An arginine on a helix of the target, a putative transcriptional regulator from Frankia, offers a binder both a long side chain to lie against and a backbone to hydrogen-bond with. The binder here is a nanobody, and residues are numbered sequentially along each chain, not by an antibody scheme.

Target sequence: MSRKNAHHHGEAASESDADSAAGVQRVRERLRAIRQLRGLTQQQVADRCGLTRTAVTDLESGRRRDISLGQALIIASALDVDLGRLLDPEPLDIVLARVQ

Starting nanobody: QVQLVESGGGLVQPRGSLRLSCAASGFTFSDYNYSWYRQAPGKEREMVSTIYPNIGLTNYSDSVKGRFTISRDNAKNTVYLHMNSLKPEDTAVYYCNAFNRYSSPWGQGTQVTVSS

In silico complex, binder last:
């Protein structure tokens, strides 16, 4: 048997992609949760950001794969939260307690 | 008392210009972000422009991009909307909104009428 293990070929790229996807998903979940905590509709956030309501729903649902730094900055400002809270590795319930 | 008072509205000819003012009082001006909205008769209120003073960003609706400019004067606690190349479609009551995590007060509005 001289076949090589496929694990070796994709390991490093797969781990880097998984880390990035987890980070973006964390930001996405925090955006939705903080918007709800603030009592804001997706339309209200869209208005504040100069986005369409559909752009906000796609961002929250994951239909939009990535979030640019500029978008994260303006959405954080629209929610009146520090950008760092969107990136904070702590569990969501702890982050929500701190942004109130 | 938190107050926003709009002024500068009026009757203007097409392709004319106006400057609206939103004077803020009763709160720390820099704790808020500011938007202009407008509402024409029979239509829903719509966002026109937003300014985020702390990060130096502004946004505009597609219908006003290139014609309207939002700005602020921190010394006067005032937000402005500079409106150029006005069209009859810009006829509306214009409202100032301040917002942060705690509150989102509104002004009483100022009428802008662009003659057809």

That arginine is the target's R48. At the start, the binder's Y52, in CDR2, hydrogen-bonds to its backbone, while F99, in CDR3, rests against it. Binder N59 bonds to the backbone of target C49, and framework residues Y37 and M47 touch target D47. A second target helix carries L73, I74, S77 and A78, and meets much of CDR2 as well as the binder's N33 and F99. Binder R101 forms a salt bridge with target D80.

Each step makes one mutation in the baseline, the best design so far. All structures and outcomes come from computation, and none has been measured in an experiment.

The first step is N100→K in CDR3, and predicted affinity stays about level. The asparagine only grazes target D80, and the lysine does little more, brushing D80 and R48. Elsewhere some contacts form and others lapse. The added charge finds no salt bridge, and the baseline keeps N100.

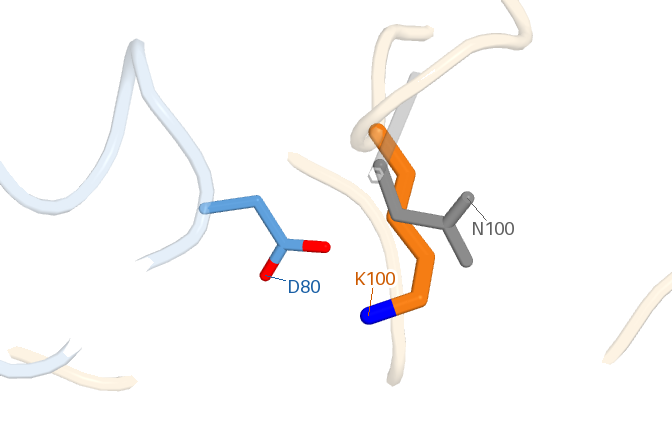
N100→K near target D80, with the old side chain in gray, the new one in orange and the target in blue. Here and below, any dashes link polar atoms that lie close in one sampled model; some don't hold up in repeat predictions, and the text doesn't count them.

With N59→D in CDR2, the modelled interaction gets much weaker. The asparagine bonds to the backbone of target C49 and leans on I74, whereas the variant cannot be placed reliably on the target. Aspartate has nearly the same shape but swaps a hydrogen-bond donor for a negative charge, probably a poor match for backbone carbonyls. N59 stays.

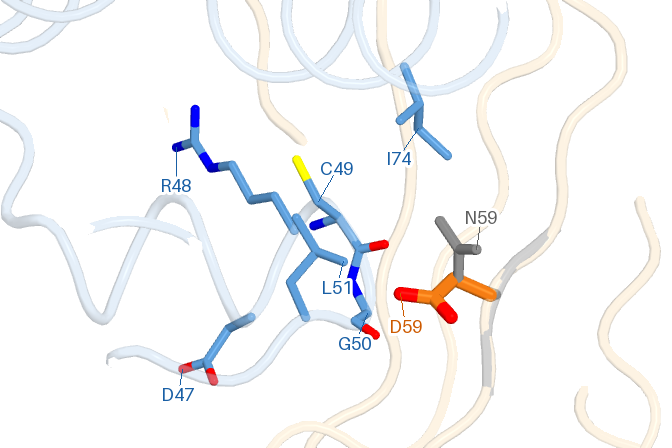
N59→D laid onto the baseline's pose, among target residues including D47, R48, C49 and I74.

Next comes T50→P, also in CDR2, and predicted affinity falls sharply. The threonine makes only glancing contact with target D47 and R48, yet the proline variant has no dependable binding position. Proline restricts the backbone and lacks an amide hydrogen, so it may distort the strand leading to binder Y52. The mutation is dropped.

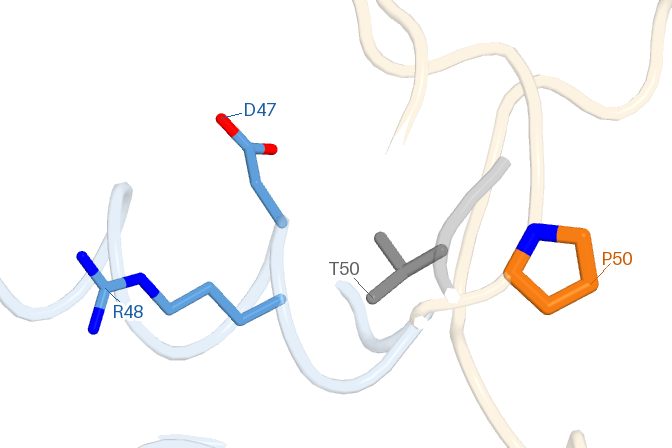
T50→P superimposed on the baseline's pose, beside target D47 and R48.

L57→M in CDR2 makes the modelled interaction stronger. Leucine touches target I74, while methionine reaches both L73 and I74, and the binder's I55 picks up I74 as well. A longer, flexible, unbranched side chain seems to spread more easily over this hydrophobic patch. M57 enters the baseline.

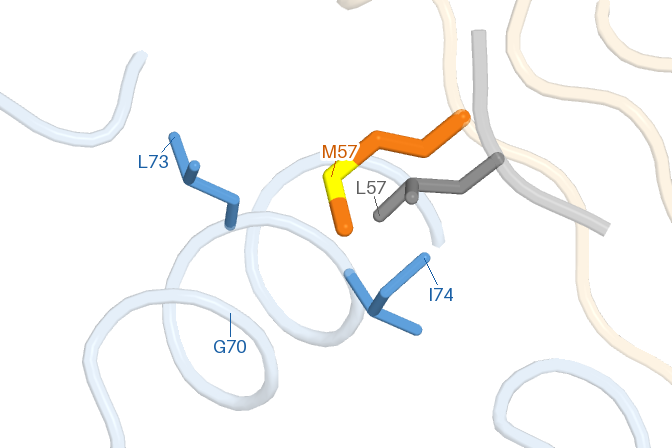
L57→M with target G70, L73 and I74.

In CDR3, F99→L brings a large fall in predicted affinity. The phenylalanine lies against target R48, and with leucine no convincing arrangement of the complex emerges. Hydrophobic character alone appears insufficient here. A flat aromatic ring can lie along an arginine and interact with its positive charge in a way leucine cannot. The baseline is unchanged.

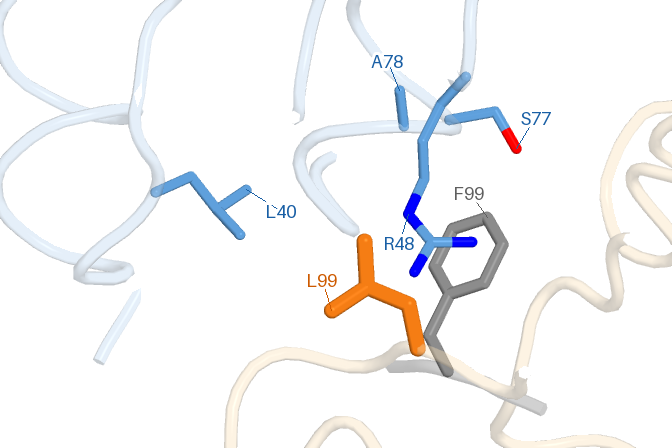
F99→L with target L40, R48, S77 and A78.

Further along CDR3, S104→G leaves the modelled interaction far weaker. The serine just brushes target R48, and the variant's placement is too uncertain to read contacts from. So faint a contact hardly explains the loss, though glycine may loosen the loop or remove a hydroxyl useful near the arginine. S104 is retained.

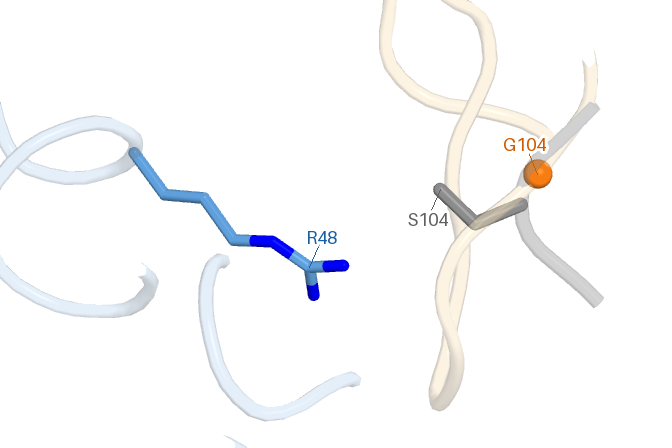
S104→G beside target R48.

Predicted affinity falls with M57→G. The methionine covers target L73 and I74, but glycine, with no side chain, keeps no lasting contact. Binder I55 also lets go of target L73, and binder R101 loses a bond to the backbone of target Q100. This supports the idea that the hydrophobic patch needs covering, and M57 stays.

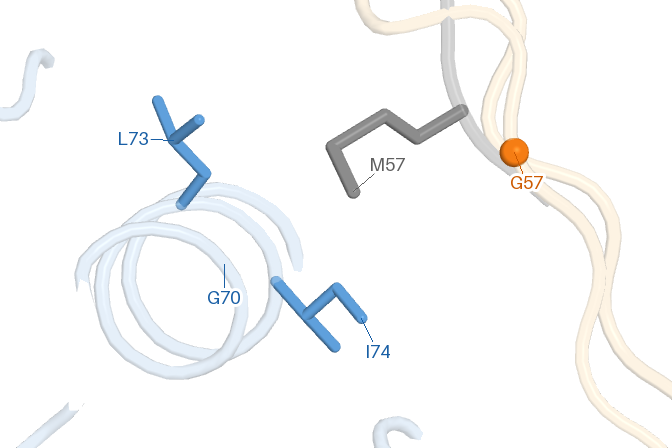
M57→G with target G70, L73 and I74.

At the neighbouring CDR2 position, T58→I weakens the modelled interaction. Neither residue makes sustained contact with the target, so the interface offers no explanation. Replacing a hydroxyl with hydrophobic bulk might affect the nanobody's own structure. The mutation is set aside.

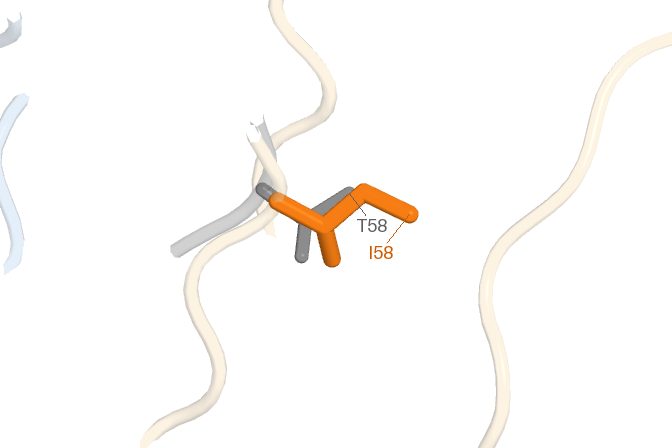
T58→I, with no target residue near enough to draw.

The next step is F99→W, and predicted affinity rises. In the baseline the phenylalanine rests on target R48. Tryptophan keeps that contact, extends to A78 and hydrogen-bonds to the target backbone at S77 and A78, although binder Y52 gives up its own contact with A78. The indole plausibly suits this spot because it combines a broad aromatic face with a hydrogen-bond donor. W99 joins M57 in the baseline.

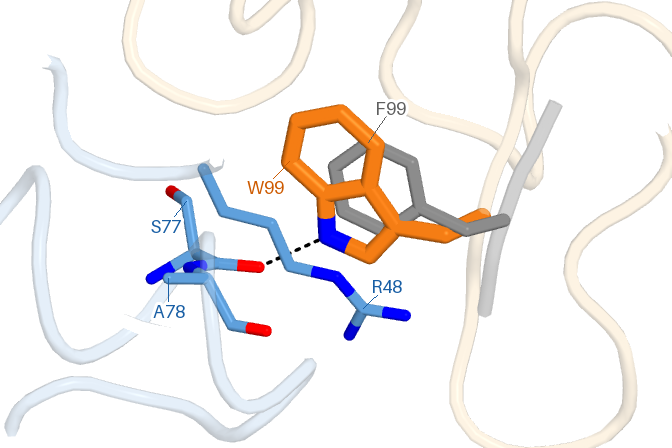
F99→W with target R48, S77 and A78.

After T58→S, the modelled interaction is essentially unchanged. Serine, like threonine, holds no steady contact with the target, and a new contact between binder M57 and target G70 brings no evident benefit. Taken with the isoleucine result, this suggests that a small hydroxyl-bearing residue suits position 58. The baseline keeps threonine.

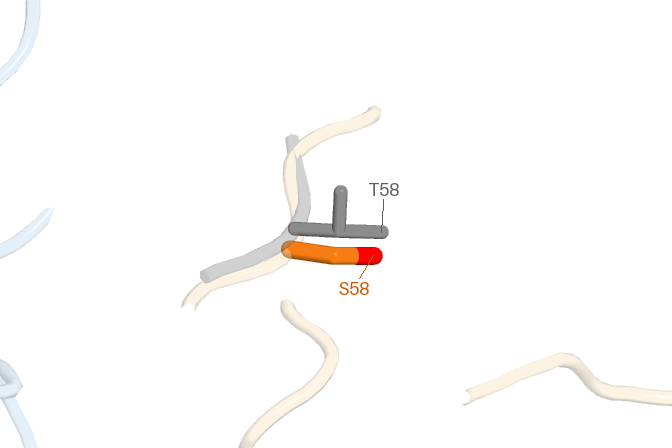
T58→S, with no target residue within drawing range.

N100→Q lowers predicted affinity. Both amides merely skim target D80, but next door the binder's W99 loses its bonds to the backbone of target S77 and A78. New contacts elsewhere, including a bond from binder R101 to the backbone of target D80, apparently do not compensate. Length alone is an unlikely cause, since lysine is tolerated in the earlier F99 design, so the cost may lie in disturbing the tryptophan. N100 remains.

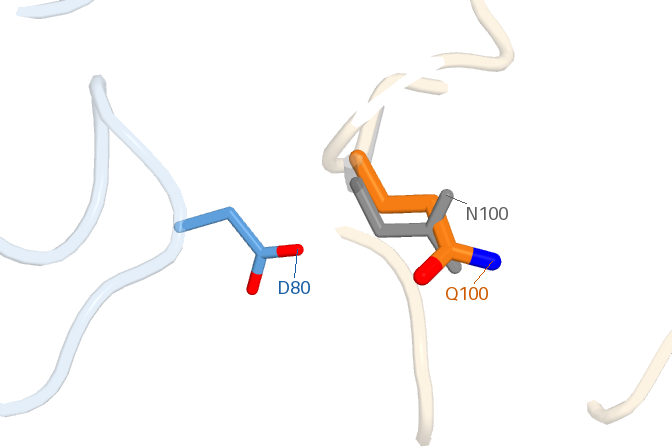
N100→Q near target D80.

The modelled interaction gets weaker with R101→S in CDR3. The arginine lies against target R38 and D80, and its backbone bonds to D80. Serine preserves these contacts, adds a hydrogen bond to D80 and removes a positive charge from beside R38, all of which looks helpful locally. However, binder W99 again loses its bonds to the backbone of target S77 and A78, which may outweigh those gains. R101 is kept.

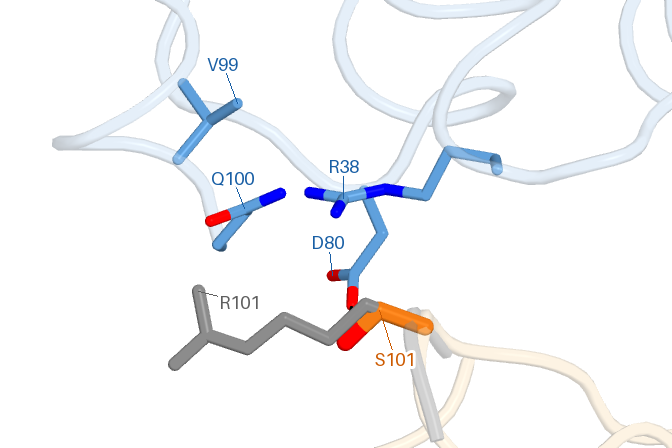
R101→S with target R38, D80, V99 and Q100.

Back in CDR2, N59→S sends predicted affinity steeply down. The asparagine bonds to the backbone of target C49, and the shorter serine bonds to that of R48 instead. Meanwhile binder N33 loses its bond to the backbone of target S77, and binder W99 loses those to S77 and A78. Changing partner may shift the whole nanobody slightly out of register. The mutation is not carried forward.

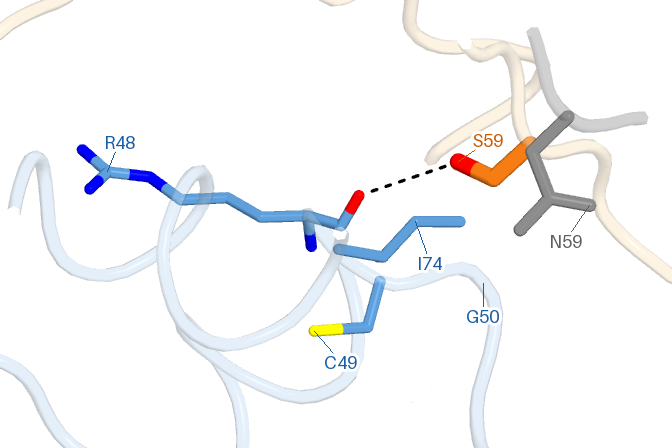
N59→S with target R48, C49, G50 and I74.

N59→D comes up again, now alongside M57 and W99, and the modelled interaction gets far weaker. In place of a complex with a bond to the backbone of target C49, there is once more no trustworthy fit. Together with serine, this suggests that the position needs both the reach of asparagine and its neutral donor group. The baseline stands.

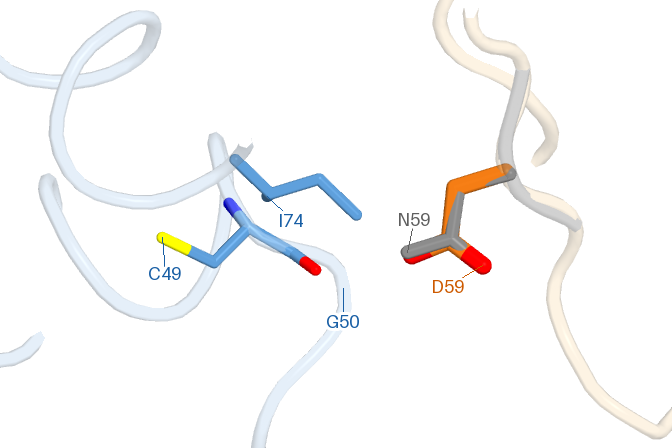
N59→D overlaid on the baseline's pose, with target C49, G50 and I74.

With T50→V, predicted affinity rises. Threonine lightly touches target R48, and valine lightly touches D47 and R48, so the contacts say little about why. Valine keeps threonine's branched shape, with a methyl in place of the hydroxyl. It may sit more comfortably in a partly buried spot while supporting the strand, as proline would not. V50 becomes part of the baseline.

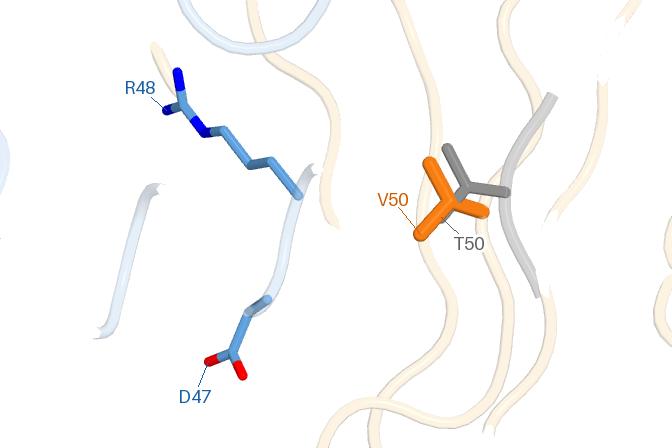
T50→V beside target D47 and R48.

Y52→S in CDR2 greatly weakens the modelled interaction. The tyrosine spans target R48, I74 and S77 and bonds to the R48 backbone, whereas serine scarcely reaches S77. Binder V50 and I55 gain some packing, but N33 and W99 lose their bonds to the backbone of target S77. A small hydroxyl residue seems unable to bridge the two helices, and Y52 stays.

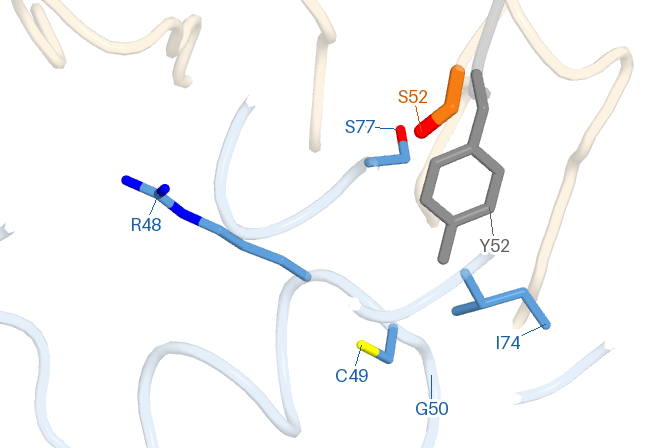
Y52→S with target R48, C49, G50, I74 and S77.

At the same position, Y52→W makes predicted affinity fall a long way. Tryptophan keeps the packing against target R48, I74 and S77 and adds C49, but the bond to the R48 backbone disappears. Binder N33 and W99 also lose their bonds to target S77, and binder I55 leaves target I74. The larger ring probably crowds its neighbours while lacking tyrosine's well-placed hydroxyl. The mutation is discarded.

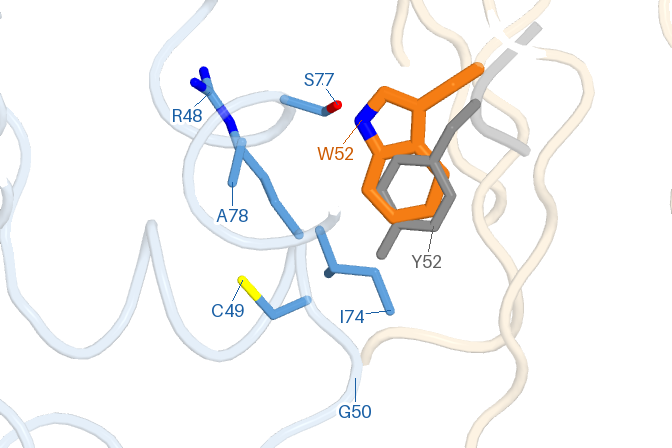
Y52→W among target residues including R48, C49, I74 and S77.

The best design overall carries T50→V, L57→M and F99→W. Its predicted affinity is far higher than that of the starting nanobody, and its interface is modelled with confidence.

Final nanobody: QVQLVESGGGLVQPRGSLRLSCAASGFTFSDYNYSWYRQAPGKEREMVSVIYPNIGMTNYSDSVKGRFTISRDNAKNTVYLHMNSLKPEDTAVYYCNAWNRYSSPWGQGTQVTVSS

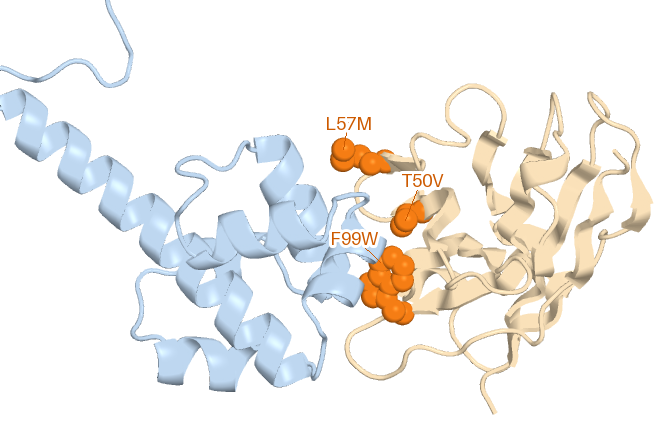
The whole final complex, with the target in pale blue, the binder in pale orange and the side chains of V50, M57 and W99 as orange spheres.

Against this target, the predictions favor a binder that sets aromatic rings against R48 and hydrogen-bonds to the target backbone at R48, C49, S77 and A78. On the nanobody, that means tyrosine at 52, tryptophan at 99 and asparagine at 59, supported by N33. They also favor a long, flexible hydrophobic residue such as methionine at binder position 57, working with I55 over the target's L73 and I74, and a small branched one, valine, at binder position 50. Around this core, the preferred binder keeps R101 by target D80, threonine or serine at 58, and S104, which hydrogen-bonds to target R48 in the final model.

The largest predicted losses come from serine or tryptophan at binder position 52, aspartate or serine at 59, leucine at 99, proline at 50 and glycine at 104. Glycine at 57, isoleucine at 58, glutamine at 100 and serine at 101 are also disfavored. A mutation that looks attractive locally is still best avoided if it costs the binder's N33 or W99 its hold on the target backbone, because predicted affinity falls in every step where that happens.